# Refining a minibinder against a DUF1273 protein

The starting design is a 63-residue minibinder with three helices, modelled against a DUF1273 domain-containing protein from an Oscillospiraceae bacterium. Nothing here is measured: both the structures and the binding effects are computational predictions.

Target sequence: MKSCTFIGHRDTPKEIEPILETALNDLIINKKVTKFYVGTHGSFDNMAQRVLGKLKKQYDWIDYSIVLAYIPKDKEEYKDYLETIYPDGLEKVPKKYAIIERNKWMIKKCDFLVCYVEHTFSNSYSFKEFAEKTERQFSICLIV

Starting binder: MSELYKEAMKEMEEDRKELSESGLSEENKEEIFTLTFAELAIDFLEDGGDIDELKIMHKKLFN

Backbone model:
């Protein structure tokens, strides 16, 4: 079983969505990825969730989980039909760094990283370098 | 060095102090510091910062 996670810029252009879909089809078919972990913040994460929802209808053997950086309130922030994960130990991390630590957790868990980067010194690029340092098998950068 | 460079270095020094006061492992502190620099680098470039100054900043913070 192979797994994949996502790191991308908060303001990802709509034009990336078809490119992301093509990349995920390749991961599912050619790299045998069956499990995805996706975050909760920004347009890239929302885009990834949309594409995964579509692809799960086509490939009913894949699955994905939502990885939380903060414990949700009692409101409708939590949806029972989606698997959610709060990384163990994240409550001990100062809140200023919670999203960073959540992203580290996803990268350490997964075999593949799909990222959207705008610059070499972007947040997404540094998470790509972190993944390579932790011996991830493969990283895909989406650039437009 | 520009004012943007000086402000960015000050912010990273403050992050180093805040992380040193946390209960996190040394490895975790170093990883968070590196990734925090990545976020700052985006802001620096978006504000018109010089990429050559950013490379100098990286070298000073990590070497």
């Amino acid at each position: 079983m192979k797994s994949c996670t996502f790191i991308g810029h908060r303001d990802t252009p709509k034009e990336i969505e078809p490119i992301l879909e093509t990349a995920l089809n390749d991961l599912i078919i050619n790299k045998k990825v069956t499990k995805f972990y996706v975050g909760t913040h920004g347009s890239f994460d929302n885009m990834a969730q949309r594409v995964l929802g579509k692809l799960k209808k086509q490939y009913d053997w894949i699955d994905y989980s939502i990885v939380l950086a903060y414990i949700p309130k009692d409101k409708e922030e939590y949806k029972d039909y989606l698997e959610t994960i709060y990384p163990d130990g994240l409550e001990k991390v100062p809140k200023k760094y919670a999203i960073i630590e959540r992203n580290k957790w996803m990268i350490k868990k997964c075999d593949f990283l799909v990222c959207y980067v705008e610059h070499t010194f972007s947040n997404s690029y540094s998470f790509k370098e972190f993944a390579e340092k932790t011996e991830r098998q493969f990283s895909i950068c989406l650039i437009v | 060095m520009s004012e943007l460079y000086k402000e960015a270095m000050k912010e990273m020094e403050e992050d180093r102090k805040e992380l040193s006061e946390s209960g996190l492992s040394e490895e975790n502190k170093e990883e968070i510091f590196t990734l925090t620099f990545a976020e700052l680098a985006i802001d620096f470039l978006e504000d018109g910062g010089d990429i050559d100054e950013l490379k100098i900043m990286h070298k000073k913070l990590f070497n």

The binder's second helix supplies most of the interface. Its Leu35 rests against target Ile100, Lys104, Ser126 and Phe127, while its Glu31 forms salt bridges with target Lys104 and Lys108. On the first helix, binder Asp15 and Glu18 pair with target Lys96, and binder Leu19 lies against target Tyr97. The third helix reaches target Phe121 through binder Leu54.

Each variant changes the working design, meaning the best binder so far, and is compared with it.

1. Changing serine 22 to phenylalanine and glutamate 31 to asparagine gives a binder predicted to hold the target more loosely. In the working design, Ser22 touches target Pro94, and Glu31 lies against target Phe130 while pairing with Lys104 and Lys108. The variant has no reliable placement. Shorter, neutral asparagine cannot form those salt bridges, though the bulky phenylalanine may also contribute.

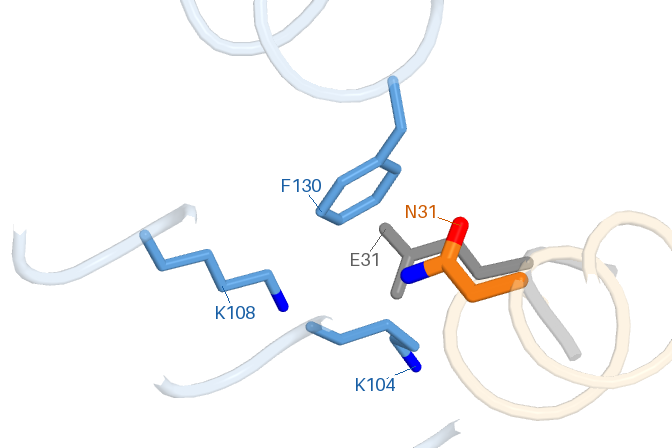
Glutamate 31 to asparagine, overlaid on the earlier pose, with the old side chain gray, the new one orange, and target Lys104, Lys108 and Phe130 blue. In every panel, a dashed line is a polar contact in that particular model; the text goes by what most predictions agree on, which may be fewer bonds.

2. With asparagine 28 changed to arginine and glutamate 39 to histidine, predicted binding is greatly reduced. Binder Asn28 normally hydrogen bonds to target Lys104, and binder Glu39 rests on target Ile100 and Asn123. The new contacts are uncertain. Arginine may be repelled by the lysine, but its effect cannot be separated from the histidine's.

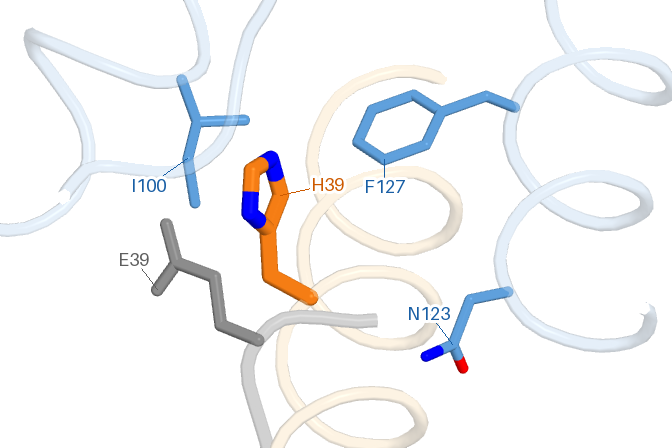
Glutamate 39 to histidine, with target Ile100, Asn123 and Phe127.

3. For the binder carrying leucine 24 to phenylalanine and glutamate 31 to threonine, modelled association is strongly disfavored. Leu24, in a binder loop, originally touches target Val93. No dependable arrangement emerges for the variant. Threonine lacks the reach and charge that suit Glu31 to the target's lysines, and the larger ring at position 24 could also fit poorly.

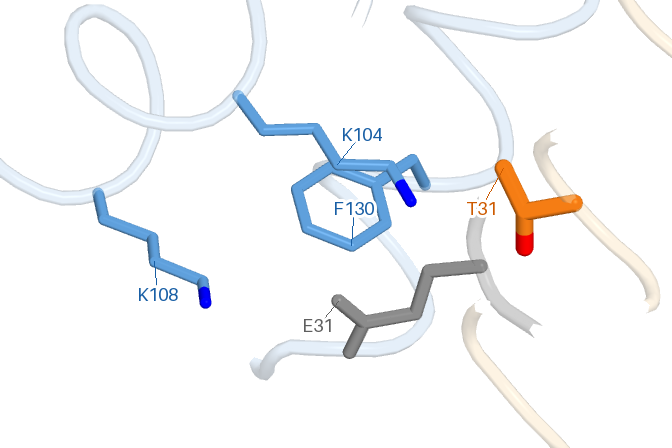
Glutamate 31 to threonine, with target Lys104, Lys108 and Phe130.

4. If glutamate 18 changes to valine and isoleucine 32 to serine, binding is expected to weaken sharply. Both original side chains lie against target Tyr97, and binder Glu18 also pairs with target Lys96. How the variant sits is unclear. Small, polar serine plausibly leaves the tyrosine ring less covered, while valine gives up the charge pair.

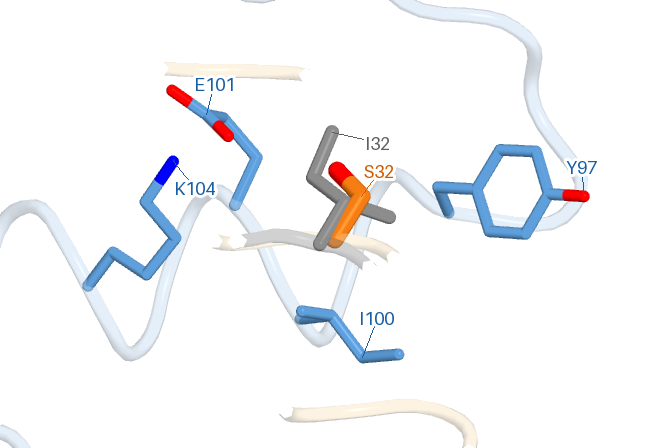
Isoleucine 32 to serine, overlaid on the earlier pose, with target Tyr97, Ile100, Glu101 and Lys104.

5. Changing glutamate 31 to proline, on its own, makes the predicted hold much looser. Proline cannot replace the salt bridges to target Lys104 and Lys108, and it lacks the backbone hydrogen that helps hold a helix together. With no trustworthy model of the complex, lost charge and a distorted second helix are both reasonable explanations.

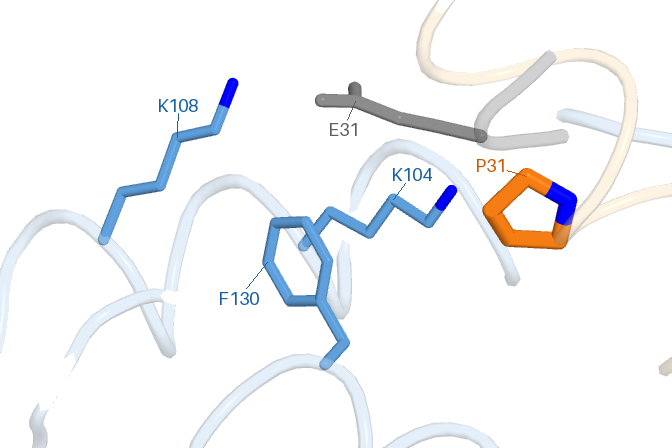
Glutamate 31 to proline, with target Lys104, Lys108 and Phe130.

6. With leucine 35 changed to glutamine and phenylalanine 37 to methionine, computed binding drops steeply. Binder Leu35 nestles among target Ile100, Lys104, Ser126 and Phe127, whereas binder Phe37 only grazes target Phe121. The variant's position is unresolved. A polar amide in the leucine's largely greasy site seems the likelier problem, although neither change is tested alone.

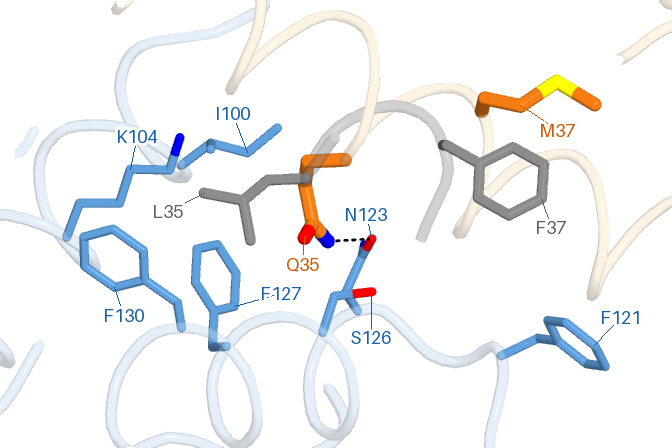
Leucine 35 to glutamine and phenylalanine 37 to methionine, with target residues including Ile100, Phe121 and Phe127.

7. For the binder carrying glutamate 14 to asparagine and alanine 38 to glycine, predicted association is strongly favored, and this becomes the working design. Position 14 goes from no lasting contact to brushing target Lys96. Position 38 trades faint contacts with target Ser122, Asn123 and Ser126 for one with Tyr125. The clearer gains lie elsewhere: binder Ile32 meets target Ile100, and binder Phe37 and His58 settle against target Tyr125. Removing alanine's methyl group may let the helix seat more closely, but either change could be responsible.

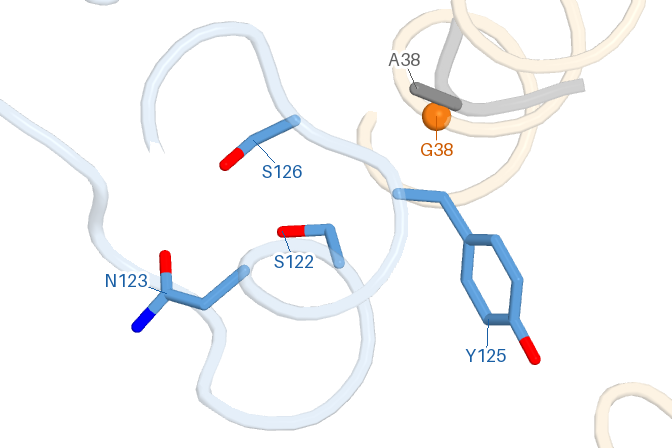
Alanine 38 to glycine, with target Ser122, Asn123, Tyr125 and Ser126.

8. If glutamate 18 changes to glutamine and asparagine 28 to tyrosine, binding is predicted to weaken greatly. Binder Glu18 pairs with target Lys96 and hydrogen bonds to Tyr97, while binder Asn28 hydrogen bonds to target Lys104. The replacements cannot be located reliably. Glutamine removes a charge, and tyrosine may be too large for the space beside Lys104.

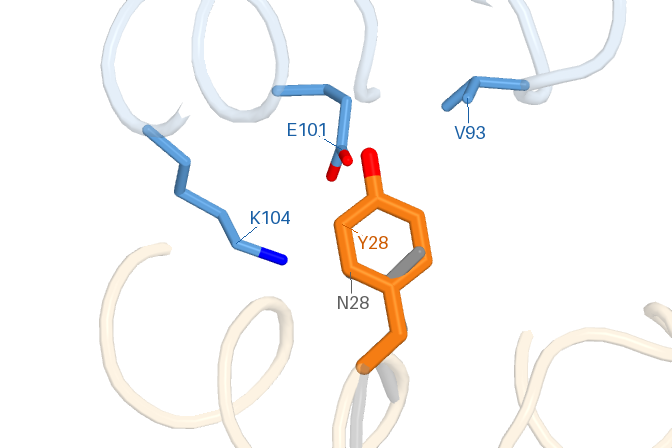
Asparagine 28 to tyrosine, overlaid on the earlier pose, with target Val93, Glu101 and Lys104.

9. Changing alanine 41 to methionine gives a binder predicted to hold the target much as the working design does, so it is not kept. Binder Ala41 has no persistent contact at this stage. Methionine reaches target Phe121, Ser122 and Tyr125, and binder Phe62 also meets Tyr125. The added contacts bring no clear benefit, and they do not reveal why.

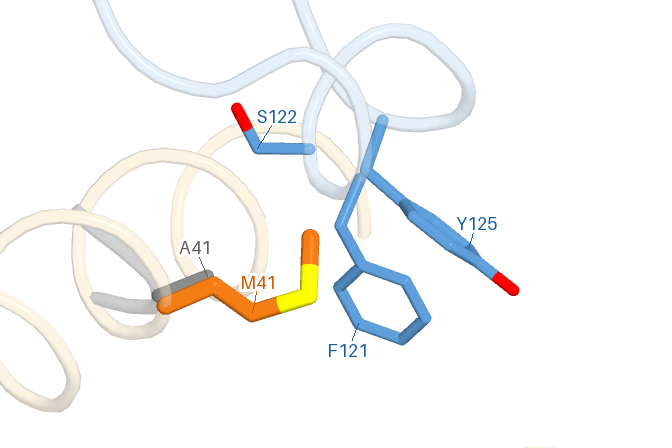
Alanine 41 to methionine, with target Phe121, Ser122 and Tyr125.

10. With alanine 41 changed to serine and leucine 54 to alanine, predicted binding is enhanced, and both changes carry forward. Neither position has a steady contact just beforehand. Now both touch target Phe121, and the serine hydrogen bonds to target Ser122. Binder Ile51 also reaches Phe121 and binder Glu46 hydrogen bonds to target His119, although binder Glu31 loses its salt bridge to target Lys108. Together, the small side chains may accommodate the target's loop better.

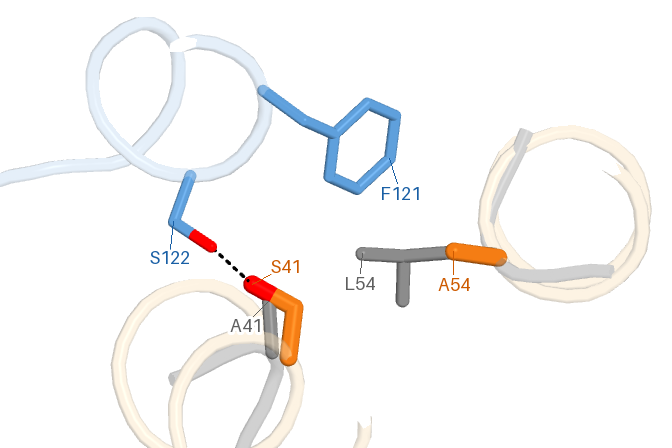
Alanine 41 to serine and leucine 54 to alanine, with target Phe121 and Ser122.

11. For the binder carrying glutamate 18 to isoleucine and histidine 58 to lysine, computed association is on par with the working design, which stays. Isoleucine exchanges polar bonds to target Lys96 and Tyr97 for nonpolar contact with Pro94 and Tyr97. Position 58 gives up its hydrogen bond and packing with target Tyr125 and only skims Phe121, while binder Ile32 loses target Ile100. The new packing may offset these losses, suggesting that the Glu18 salt bridge is replaceable.

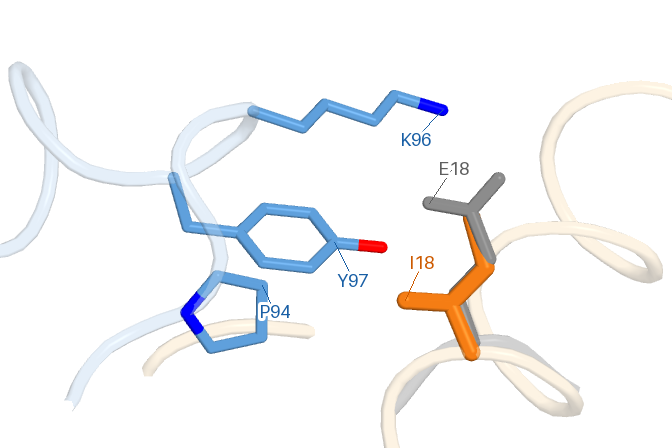
Glutamate 18 to isoleucine, with target Pro94, Lys96 and Tyr97.

12. If leucine 19 changes to phenylalanine and leucine 35 to glutamine, binding is expected to become far weaker. Binder Leu19 leans on target Tyr97, and binder Leu35 on target Ile100, Lys104, Phe127 and Phe130. No convincing complex emerges. Glutamine at 35 again accompanies a large loss, pointing to a need for a nonpolar side chain, though the phenylalanine may add to it.

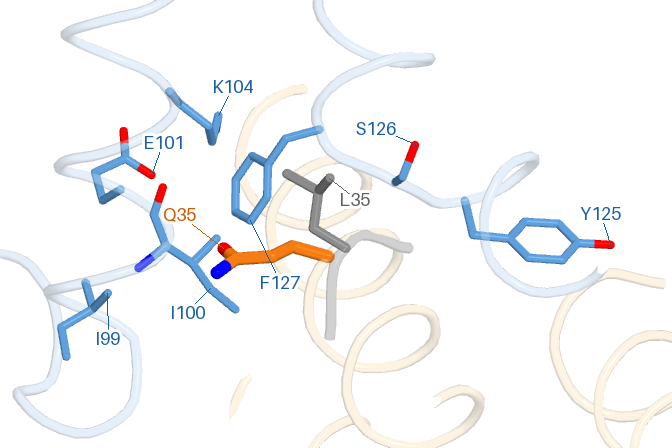
Leucine 35 to glutamine, overlaid on the earlier pose, with target residues including Ile100, Lys104 and Phe127.

13. Changing isoleucine 32 to valine and phenylalanine 37 to tyrosine makes modelled binding much looser. Valine retains target Tyr97 and Ile100 and adds Glu101, while the new tyrosine keeps target Tyr125 but loses Phe121. Binder Ser41 and Leu45 also lose their packing with Phe121, and binder Ile42 leaves target His119. These chemically modest changes appear to unsettle the grip on the target's loop.

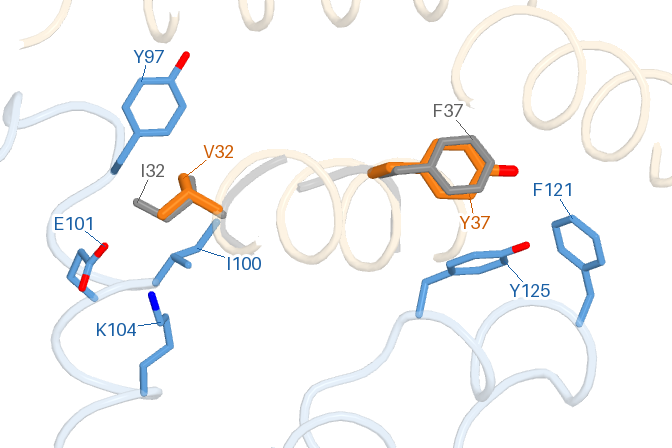
Isoleucine 32 to valine and phenylalanine 37 to tyrosine, with target residues including Tyr97, Ile100, Phe121 and Tyr125.

14. With aspartate 15 changed to leucine and leucine 45 to valine, predicted binding is heavily reduced. Binder Asp15 forms a salt bridge with target Lys96 and a hydrogen bond with Tyr97, and binder Leu45 covers target His119 and Phe121. The variant's contacts are unknown, but a leucine side chain can make neither polar bond, and valine has less reach. Either could matter.

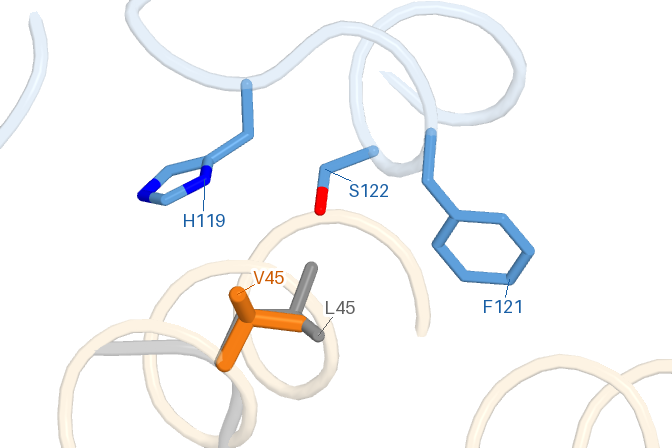
Leucine 45 to valine, overlaid on the earlier pose, with target His119, Phe121 and Ser122.

15. For the binder carrying isoleucine 42 to glycine, predicted association is favored, making this the working design. Isoleucine touches target His9, His119 and Ser122, with a backbone hydrogen bond to the last. Glycine only brushes target Phe121 and Ser122. However, binder Gly38 gains a backbone-to-backbone hydrogen bond with target Asn123, which binder Glu39 now touches too. Binder Thr34 and Phe37 leave target Tyr125, and binder Ser41 loses its bond to target Ser122. Removing bulk seems to permit a close backbone approach that outweighs those losses.

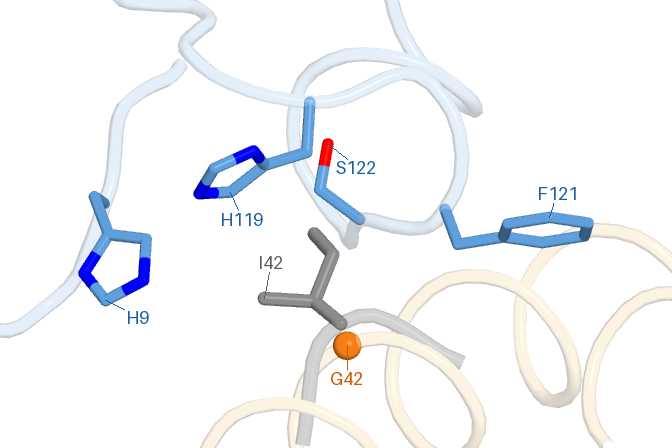
Isoleucine 42 to glycine, with target His9, His119, Phe121 and Ser122.

16. If leucine 35 changes to glutamate, binding is predicted to weaken drastically. The leucine sits among target Ile100, Lys104, Ser126, Phe127 and Phe130, and the variant finds no well-defined position. This single change isolates position 35. Burying a charge among mostly nonpolar groups probably costs more than the nearby lysine can repay.

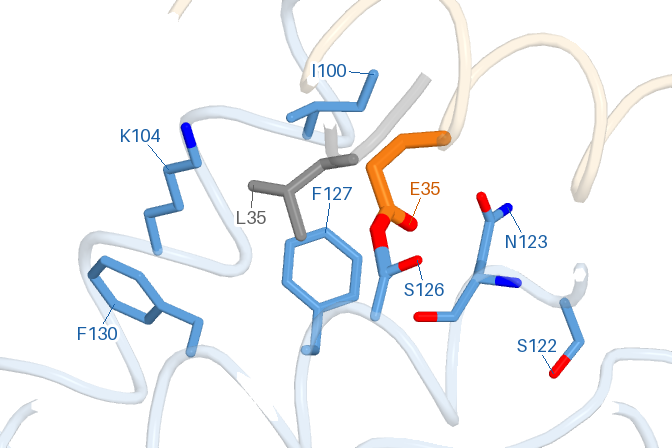
Leucine 35 to glutamate, with target residues including Ile100, Lys104, Phe127 and Phe130.

17. Changing asparagine 28 to histidine and leucine 45 to valine leaves predicted binding about as tight, and neither is adopted. Histidine preserves the hydrogen bond to target Lys104 and adds packing and a hydrogen bond with Glu101. Valine keeps only a trace of leucine's contact with target Phe121. Binder Ser22 and Leu24 pick up target Pro94 and Val93, respectively, while binder Ile32 loses Glu101. Gains and losses may cancel. Valine's tolerance here hints that losing Asp15 drives variant 14's result, although the surrounding designs differ.

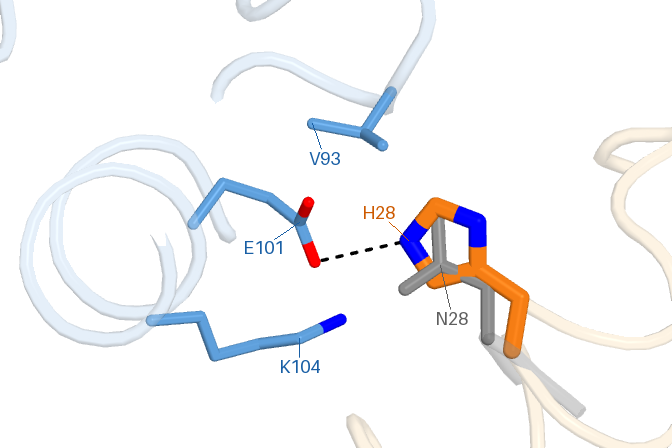
Asparagine 28 to histidine, with target Val93, Glu101 and Lys104.

18. With glutamate 39 changed to glutamine, computed binding is roughly maintained, and the working design stands. Both side chains rest against target Asn123. They are similar in size and shape, so this contact apparently does not depend on a negative charge.

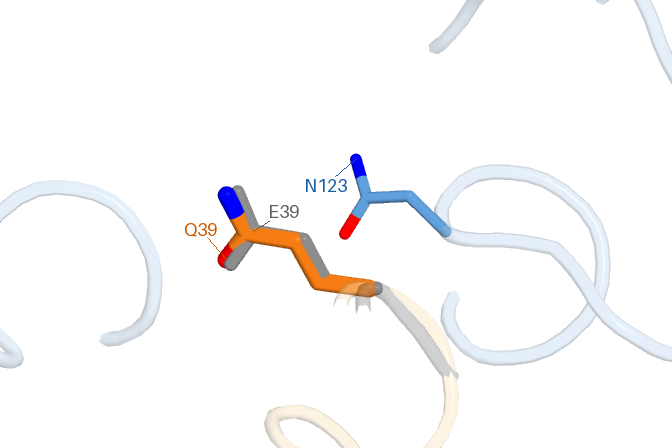
Glutamate 39 to glutamine, with target Asn123.

19. If lysine 55 changes to tyrosine, binding is expected to stay about the same, so lysine remains. Either residue lies against target Phe121. Lysine's hydrocarbon stretch may already provide the surface this contact needs, leaving little for an aromatic ring to add.

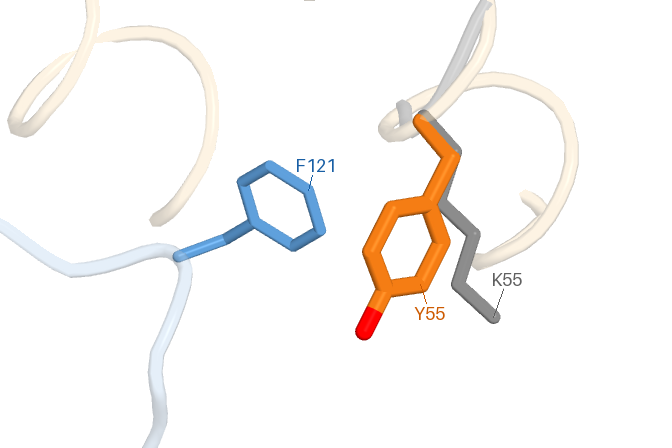
Lysine 55 to tyrosine, with target Phe121.

The best design overall is variant 15, predicted to bind far better than the start and with a confidently modelled interface. It carries glutamate 14 to asparagine, alanine 38 to glycine, alanine 41 to serine, isoleucine 42 to glycine and leucine 54 to alanine.

Final binder: MSELYKEAMKEMENDRKELSESGLSEENKEEIFTLTFGELSGDFLEDGGDIDEAKIMHKKLFN

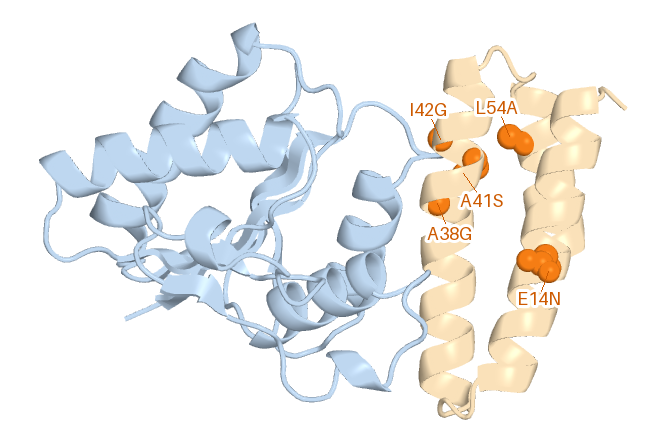
The whole final complex, with the target pale blue, the binder pale orange and side chains that differ from the start as orange spheres.

Against this target, the predictions favor a nonpolar center flanked by complementary charges. Binder Leu35 fills the patch around target Ile100, Phe127 and Phe130, while binder Leu19 and Ile32 cover target Tyr97. Acidic side chains at binder positions 15 and 31 meet target Lys96 and Lys104, and every variant replacing either fares worse. In the final model, binder Asp43 and Glu46 also pair with target Arg10.

Opposite the target's Phe121 to Asn123 stretch, the predictions favor small residues. Glycine at binder position 42 helps on its own, while Gly38, Ser41 and Ala54 arrive in beneficial pairs of changes. The resulting binder makes a backbone hydrogen bond with target Asn123 and surrounds target Phe121 with its own Phe37, Ser41, Leu45, Ile51, Ala54 and Lys55.

There is more latitude at binder positions 18, 28, 39 and 55, where isoleucine, histidine, glutamine and tyrosine, respectively, appear in variants with little predicted effect. The predictions argue against polar or charged residues at 35, proline at 31 and changes that pull several side chains off target Phe121 together. Less certainly, because the evidence comes from paired changes, they also disfavor shrinking Ile32 or placing arginine or tyrosine at 28.